Student: The site is crowded with arginine, lysine and histidine, with a few acids and little exposed hydrophobic surface. How does an antibody grip something so polar?

Tutor: That is the chemical problem: polar groups give up water on binding, and the new contacts must repay that cost. Every structure and outcome we discuss comes from computation rather than measurement.

Student: The target is a rhodanese-related sulfurtransferase from Halorientalis: MSNTDIEAVEVARRLETDDAAELFVLDVRKERDYAQRRIPESTNVPVYEDLLQYDYSGLENHLDELPENEEIAVVCKAGVTSARAAEFLRAQGFEAKSVRNGMHAWGRVDHDMQ

The starting binder is an antibody Fv: VH: QVQLVQSGAEVKKPGASVKVSCKASGYTFTFSMIQWVRQAPGQGLEWMGEIFPGNGDTEYTENFKDRVTMTRDTSTSTVYMELSSLRSEDTAVYYCARDSEDYPTYYVFDVWGQGTLVTVSS VL: DIQMTQSPSSLSASVGDRVTITCGASENINSLLNWYQQKPGKAPKLLIYGASNLEDGVPSRFSGSGSGTDFTLTISSLQPEDFATYYCQNGYSSPVTFGQGTKVEIK

The two are predicted to dock like this:
């Protein structure tokens, strides 16, 4: 079990049981993808293409919008860009983990999407 | 150029297992899911499951989860699909396909292997 | 599981005809619907992703539309090389499901 990852089923459990006050879900996918299907209560910072190129400037410009005292679960499509984002955020002092296998894994856990 | 090259045709007896390989090239192997889809003669497409080469995680459909195992070898950029307890109904062409992060939407199978015919006969 | 139902199951048309294939989803899948073309003996080929986006290299006579549960693939002027079977595919969630296919034959 990696301390840098969080399972989609655990994110669902925490959102369902009101542990959510201590879990911030950050979706780094494009705005269109987020609008079509998302984890409930998540926040979109659409820096997907930047993260593909290891460019953290877009995410860096949004650091003041992120909670310093909550665990951050970062999600993308398959876990590649969210792992990069989470690593960058940890280097900035945040408690950040990547949702393992991203929205692919979330699709297996919960089908009641908005 | 992005390419998925599959192993050759196989003839198996009922009760045996088959392991089909799918070698990826032309892109970063660990960035995209690999999907497995089969097609029985004269029939449509049936999704079997997926593997994420980045971490080896898999998902299988209910119909196959007790008999299918997908693995990968990152040193050779190759995924494997093994189907056990073969029956005649498992006679089909088995395809691997790439599900690329480059698309804004999900389950977009943009590159397919050439297919592997598996024939199960007594 | 999201079931995908195509109509018709087969059709015959002449070169130059406008061809329309429909695909219905058993649940709302927003615009997360993909279309594939498969010629005999070949692997499927991606045509349309996200209901209406044309894959690079696909002729502009192909187009897709729809959202929610009702989707359409249109070939504006059928060509001899369009003889194939066409599949729609749920791109919303696992398990990934395909329509049963629509076989297009050229008269």
């Amino acid at each position: 079990m990696s301390n840098t990852d969080i399972e989609a089923v655990e994110v669902a459990r925490r959102l369902e049981t009101d542990d959510a006050a201590e879990l911030f879900v950050l979706d780094v996918r494009k705005e269109r993808d987020y609008a079509q299907r998302r984890i409930p209560e998540s926040t979109n910072v659409p820096v997907y293409e930047d993260l593909l190129q290891y460019d953290y400037s877009g995410l860096e410009n949004h650091l003041d919008e992120l909670p310093e005292n909550e665990e951050i679960a970062v999600v993308c499509k398959a876990g590649v860009t969210s792992a990069r984002a989470a690593e960058f955020l940890r280097a900035q002092g945040f408690e950040a983990k990547s949702v393992r296998n991203g929205m692919h894994a979330w699709g297996r856990v919960d089908h009641d999407m908005q | 150029q992005v390419q998925l090259v599959q192993s050759g045709a196989e003839v198996k007896k009922p009760g045996a297992s088959v392991k089909v390989s799918c070698k990826a090239s032309g892109y970063t192997f660990t960035f995209s899911m690999i999907q497995w889809v089969r097609q029985a003669p004269g029939q449509g497409l049936e999704w079997m499951g997926e593997i994420f080469p980045g971490n080896g995680d898999t998902e299988y459909t209910e119909n196959f989860k007790d008999r299918v195992t997908m693995t990968r070898d990152t040193s050779t950029s190759t995924v494997y699909m093994e189907l056990s307890s073969l029956r005649s109904e498992d006679t089909a062409v088995y395809y691997c396909a790439r599900d690329s992060e480059d698309y804004p939407t999900y389950y977009v199978f943009d590159v397919w292997g050439q297919g592997t015919l598996v024939t199960v006969s007594s | 599981d999201i079931q995908m139902t195509q109509s018709p199951s087969s059709l015959s048309a002449s070169v130059g005809d406008r061809v329309t294939i429909t695909c219905g989803a058993s649940e709302n899948i927003n615009s997360l619907l993909n279309w594939y073309q498969q010629k005999p003996g070949k692997a499927p080929k991606l045509l349309i992703y996200g209901a209406s986006n044309l894959e690079d290299g696909v002729p502009s006579r192909f187009s897709g539309s729809g959202s929610g549960t009702d989707f359409t693939l249109t070939i504006s002027s059928l060509q001899p090389e369009d003889f194939a079977t066409y599949y729609c595919q749920n791109g919303y969630s696992s398990p990934v499901t395909f329509g049963q296919g629509t076989k297009v034959e050229i008269k």

Numbering runs sequentially along each chain, and each mutant is compared with the incumbent, the best design so far. What is the net effect on binding of heavy-chain E101Q?

Tutor: A predicted net loss. In CDR-H3, E101 lies against target K77 and hydrogen bonds to the backbone of target A78, while its own backbone bonds to target Y48. The mutant cannot be placed reliably on the target. Glutamine keeps the shape but drops the charge, so an acid probably suits this spot beside a lysine.

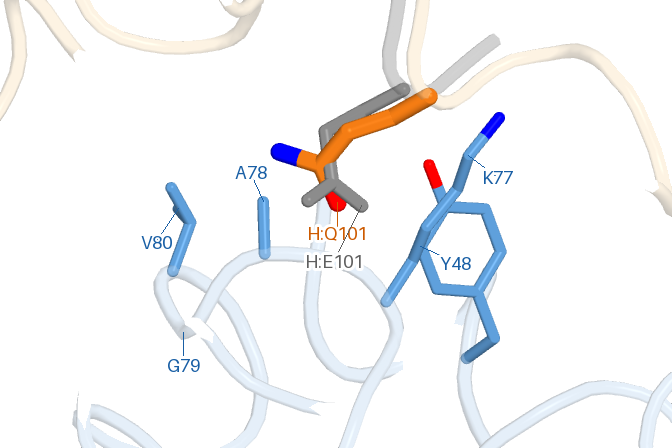
Heavy-chain E101Q near target Y48, K77, A78 and V80, with the old side chain gray, the new one orange and target residues blue. Each close-up shows one of several predicted models, with close polar atoms joined by dashes; the text follows the consensus of the predictions, so the two can differ.

Student: What consequence does light-chain S93A have?

Tutor: Essentially none is predicted, so the incumbent stays. S93 in CDR-L3 only grazes target R37, G107 and H111, and alanine still brushes R37. The hydroxyl seems to contribute little.

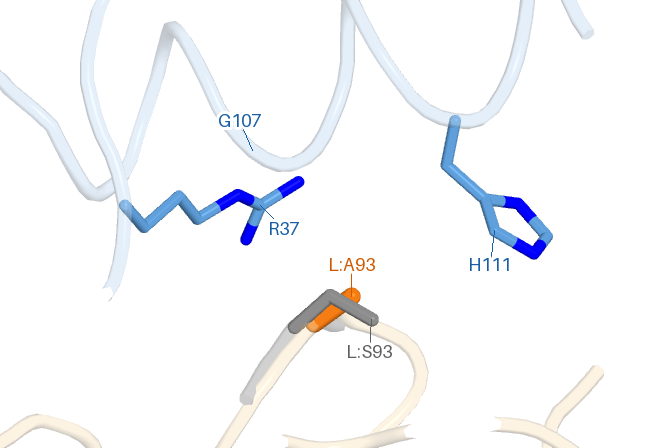
Light-chain S93A near target R37, G107 and H111.

Student: Explain what heavy-chain F31K does.

Tutor: It impairs predicted binding. F31 in CDR-H1 rests on target V80, and with lysine there is no dependable model of the complex. Plausibly a hydrophobic contact is traded for a positive charge uncomfortably close to target R84.

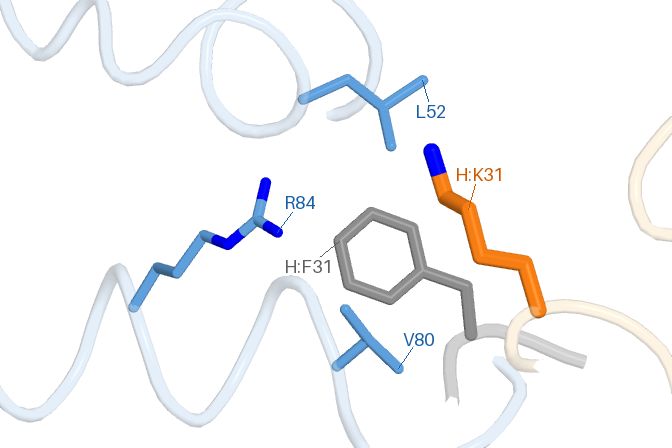
Heavy-chain F31K near target L52, V80 and R84.

Student: Hypothetically, would heavy-chain E101Y make the binder worse or better?

Tutor: Worse, by prediction. The glutamate's contacts with target Y48, K77 and A78 again give way to an uncertain placement. A bulky aromatic serves no better than the amide did, which fits a preference for negative charge here.

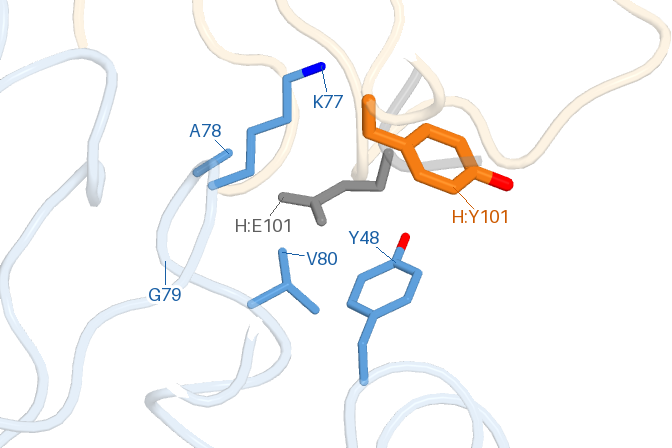
Heavy-chain E101Y near target Y48, K77, A78 and V80.

Student: Could heavy-chain P104S weaken the interaction?

Tutor: Unlikely; it is predicted to strengthen it, and this mutant becomes the incumbent. The CDR-H3 proline hardly reaches target R32 and D33, whereas serine nestles against target R29 and Y48 and hydrogen bonds to target D33. Serine offers hydrogen bond donors that proline lacks, and may let the loop settle differently.

Other contacts shift too. Heavy-chain M33 meets target N101, heavy-chain T105 meets target D33, and heavy-chain E50 bonds to target H104. Meanwhile heavy-chain E101 stops leaning on target K77, and heavy-chain Y106 loses its bond to target R29.

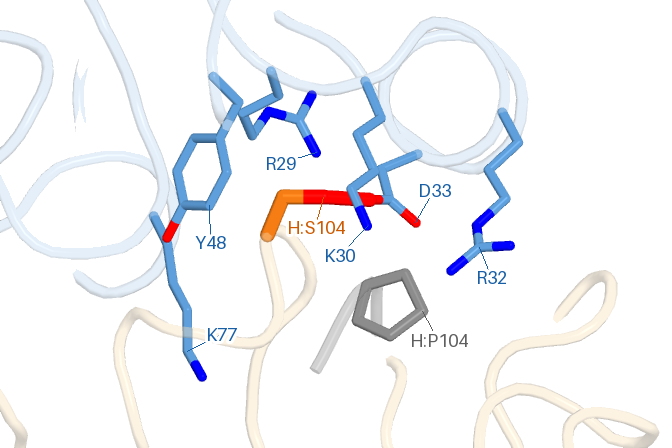
Heavy-chain P104S near target R29, K30, R32, D33, Y48 and K77.

Student: Estimate whether heavy-chain Y103E improves, impairs or maintains binding.

Tutor: It likely impairs it, according to the prediction. Y103 in CDR-H3 bonds through its backbone to target K77, while glutamate only skims target D33 and K77. Heavy-chain S104 also loses target Y48, heavy-chain T105 loses its packing against target D33, and the bond from heavy-chain E50 to target H104 goes. The tyrosine may support the loop's shape, or the new acid may sit badly near D33.

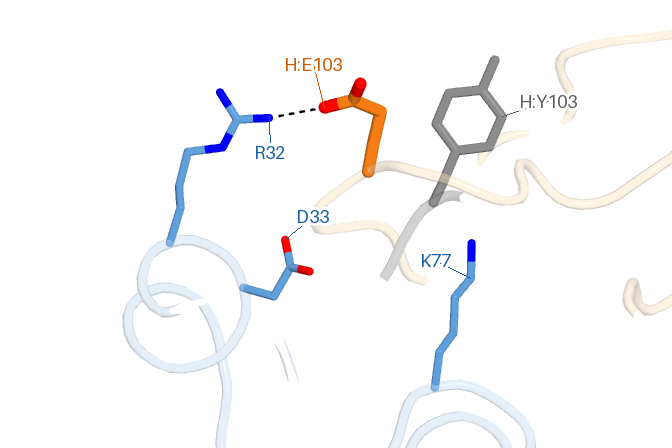
Heavy-chain Y103E near target R32, D33 and K77.

Student: What is the net effect of heavy-chain S104F?

Tutor: A large predicted loss. Serine fits against target R29 and Y48 and bonds to target D33, but with phenylalanine no reliable binding arrangement emerges. The ring cannot replace that hydrogen bond and is probably too big for the space.

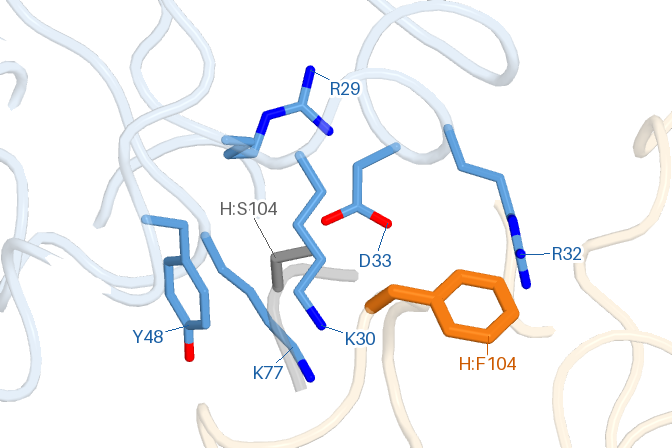
Heavy-chain S104F near target R29, K30, R32, D33, Y48 and K77.

Student: What follows from heavy-chain F52A/D99I?

Tutor: Predicted binding becomes weaker. F52 in CDR-H2 covers target A78 and V80, whereas alanine just brushes target N101. D99 in CDR-H3 has a salt bridge with target K77 and a hydrogen bond to target H104, and isoleucine merely rests against H104. Heavy-chain E101 also loses its bond to target Y48, and heavy-chain S104 loses target R29 and D33. New contacts with target Q36, L52 and H111 do not appear to compensate. The lost salt bridge is a suspect, but this mutant alone cannot separate the substitutions.

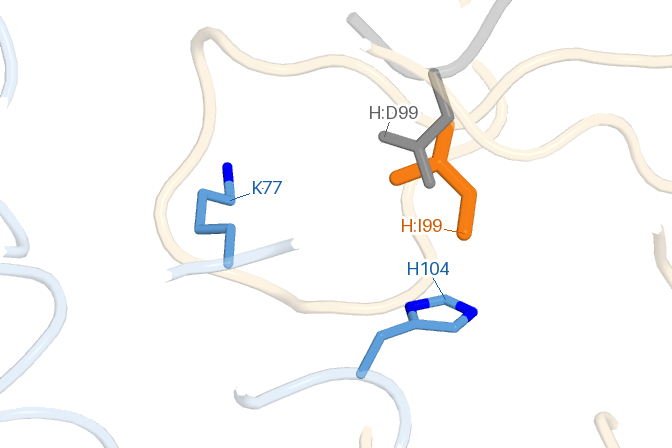
Heavy-chain D99I near target K77 and H104.

Student: Explain what light-chain S94W does.

Tutor: It greatly enhances predicted binding, making this the new incumbent. The CDR-L3 serine scarcely reaches target R108, while tryptophan lies against both R108 and H111 on a target helix. A broad aromatic ring suits the flat groups of arginine and histidine, so it probably buries useful surface without needing a charge.

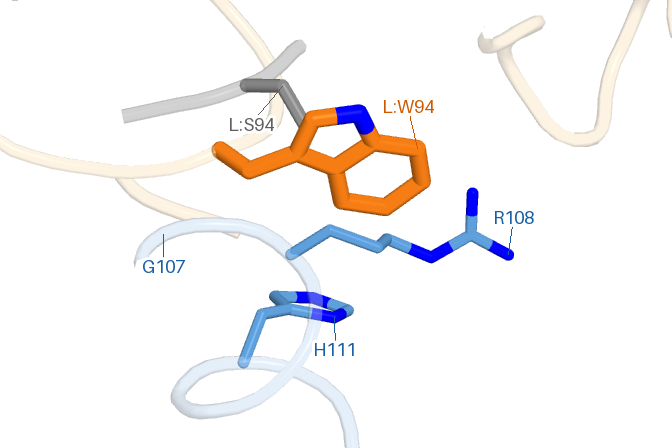
Light-chain S94W near target G107, R108 and H111.

Student: Would heavy-chain Y107V be worse or better?

Tutor: Neither, in the prediction, and the incumbent stands. Y107 in CDR-H3 presses against target H104, which valine hardly reaches. Heavy-chain E101 gains packing with target Y48 and K77, and heavy-chain D102 bonds to Y48. Against that, heavy-chain M33 loses target A78, heavy-chain Y103 its bond to target K77, and heavy-chain S104 its contact with target R29. These shifts may roughly cancel.

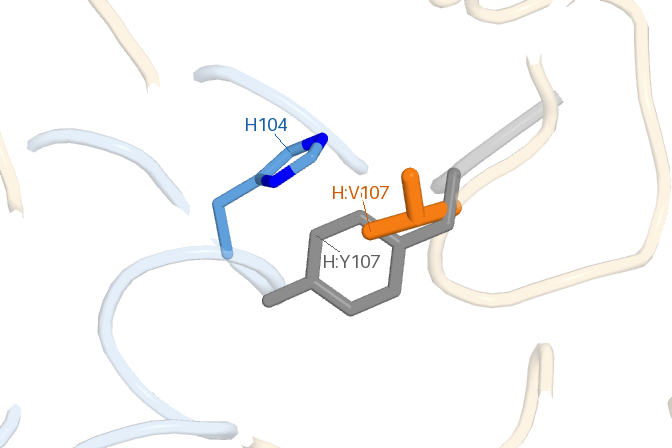
Heavy-chain Y107V near target H104.

Student: Could heavy-chain Y103I/S104E weaken the interaction?

Tutor: Yes, weakening is predicted. Isoleucine keeps the backbone bond to target K77. In the incumbent, S104 touches target R29, K30 and Y48 and bonds to target D33. Glutamate gives up K30, but bonds through its backbone to R29 and D33 and through its side chain to the backbone of target K77. Heavy-chain Y106 loses its packing against K77.

With so much bonding retained or added, the contacts do not readily explain the loss. Crowding an acid against target D33 could be costly, as could removing the tyrosine.

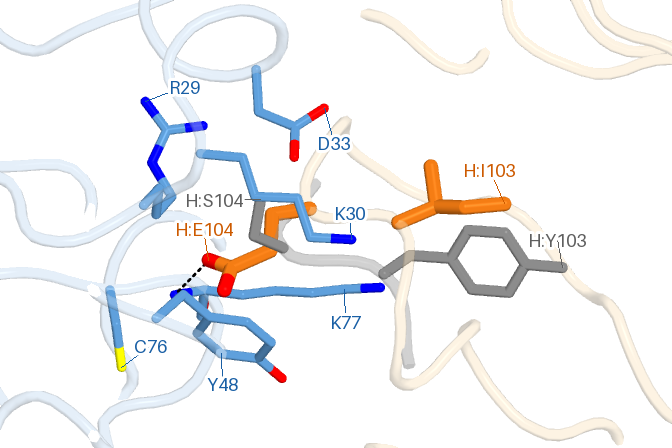
Heavy-chain Y103I/S104E near target R29, K30, D33, Y48 and K77.

Student: What is your estimate for heavy-chain E101V/S104N?

Tutor: The prediction is that it impairs binding. Valine keeps the backbone bond to target Y48 but removes the charge. Asparagine still touches target R29 and Y48, yet loses the serine's contact with target K30 and bond to target D33. Heavy-chain Y106 also lets go of target R37 and K77. Either substitution could be responsible.

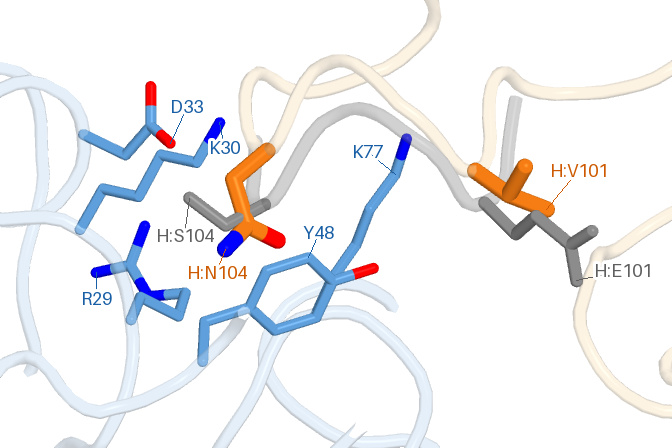
Heavy-chain E101V/S104N near target R29, K30, D33, Y48 and K77.

Student: What is the net effect of heavy-chain F52A alone?

Tutor: No appreciable effect is predicted, so it is not carried forward. In this incumbent the ring lies against target N101 and H104, and alanine retains only a glancing contact with N101. The ring appears dispensable. That points to heavy-chain D99I as the trouble in the earlier pair, although the incumbent has since gained light-chain W94.

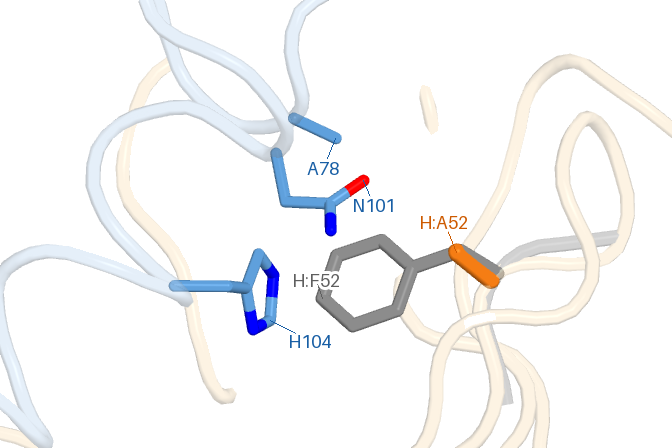
Heavy-chain F52A near target A78, N101 and H104.

Student: What consequence does heavy-chain E59M/D102K have?

Tutor: Predicted binding becomes stronger, and the mutant takes over as incumbent. E59 in CDR-H2 forms a salt bridge with target R108, whereas methionine settles against target H104 and A105. In CDR-H3, D102 grazes target K30, and lysine instead grazes target Y48 and E49. Heavy-chain D99 loses its bond to target H104.

Nonpolar packing may be worth more here than the salt bridge, and lysine may benefit from being near an acid. Since the substitutions arrive together, neither can take the credit.

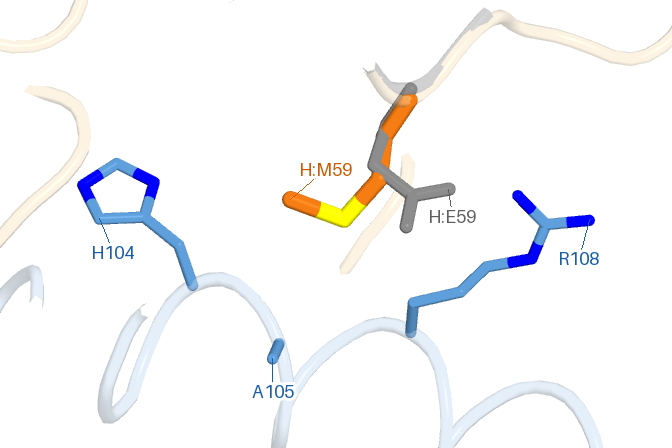
Heavy-chain E59M near target H104, A105 and R108.

Student: Which design is best overall?

Tutor: That one, combining heavy-chain E59M/D102K/P104S with light-chain S94W. Its modelled interface is confident, and it is predicted to bind far better than the starting antibody.

Its sequence is: VH: QVQLVQSGAEVKKPGASVKVSCKASGYTFTFSMIQWVRQAPGQGLEWMGEIFPGNGDTMYTENFKDRVTMTRDTSTSTVYMELSSLRSEDTAVYYCARDSEKYSTYYVFDVWGQGTLVTVSS VL: DIQMTQSPSSLSASVGDRVTITCGASENINSLLNWYQQKPGKAPKLLIYGASNLEDGVPSRFSGSGSGTDFTLTISSLQPEDFATYYCQNGYSWPVTFGQGTKVEIK

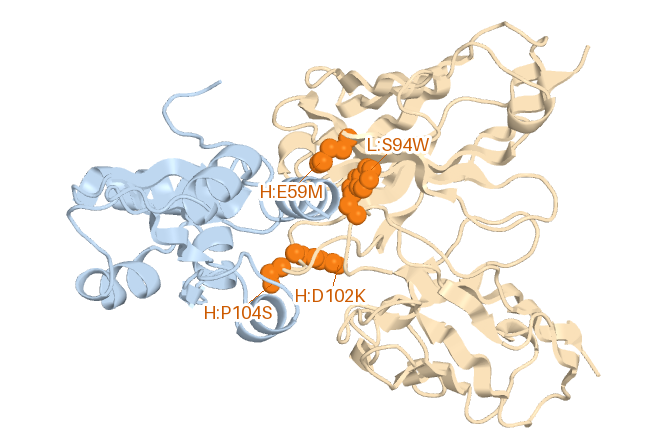
The final complex, with the target pale blue, the binder pale orange and side chains that differ from the start as orange spheres.

Student: So what does this target want from a binder?

Tutor: The predictions favor a CDR-H3 built around target K77, with heavy-chain D99 supplying a salt bridge and the loop backbone supplying hydrogen bonds. They favor glutamate at heavy-chain 101, tyrosine at 103 and a small hydrogen bond donor, serine, at 104 beside target D33.

Around that polar centre, they favor tryptophan at light-chain 94 against target R108 and H111, and phenylalanine over lysine at heavy-chain 31 against target V80. Heavy-chain M59 and K102 are favored as a pair. Heavy-chain D57 with target R100, heavy-chain Y106 with target M103 and light-chain Y92 with target R37 also carry the modelled interface, though no substitution probes them. Heavy-chain 52 and 107 and light-chain 93 tolerate smaller side chains.

The predictions argue against bulk at heavy-chain 104, losing the acid at heavy-chain 101 or probably 99, and adding acids simply because the site is basic, since glutamate at heavy-chain 103 fares worse than tyrosine.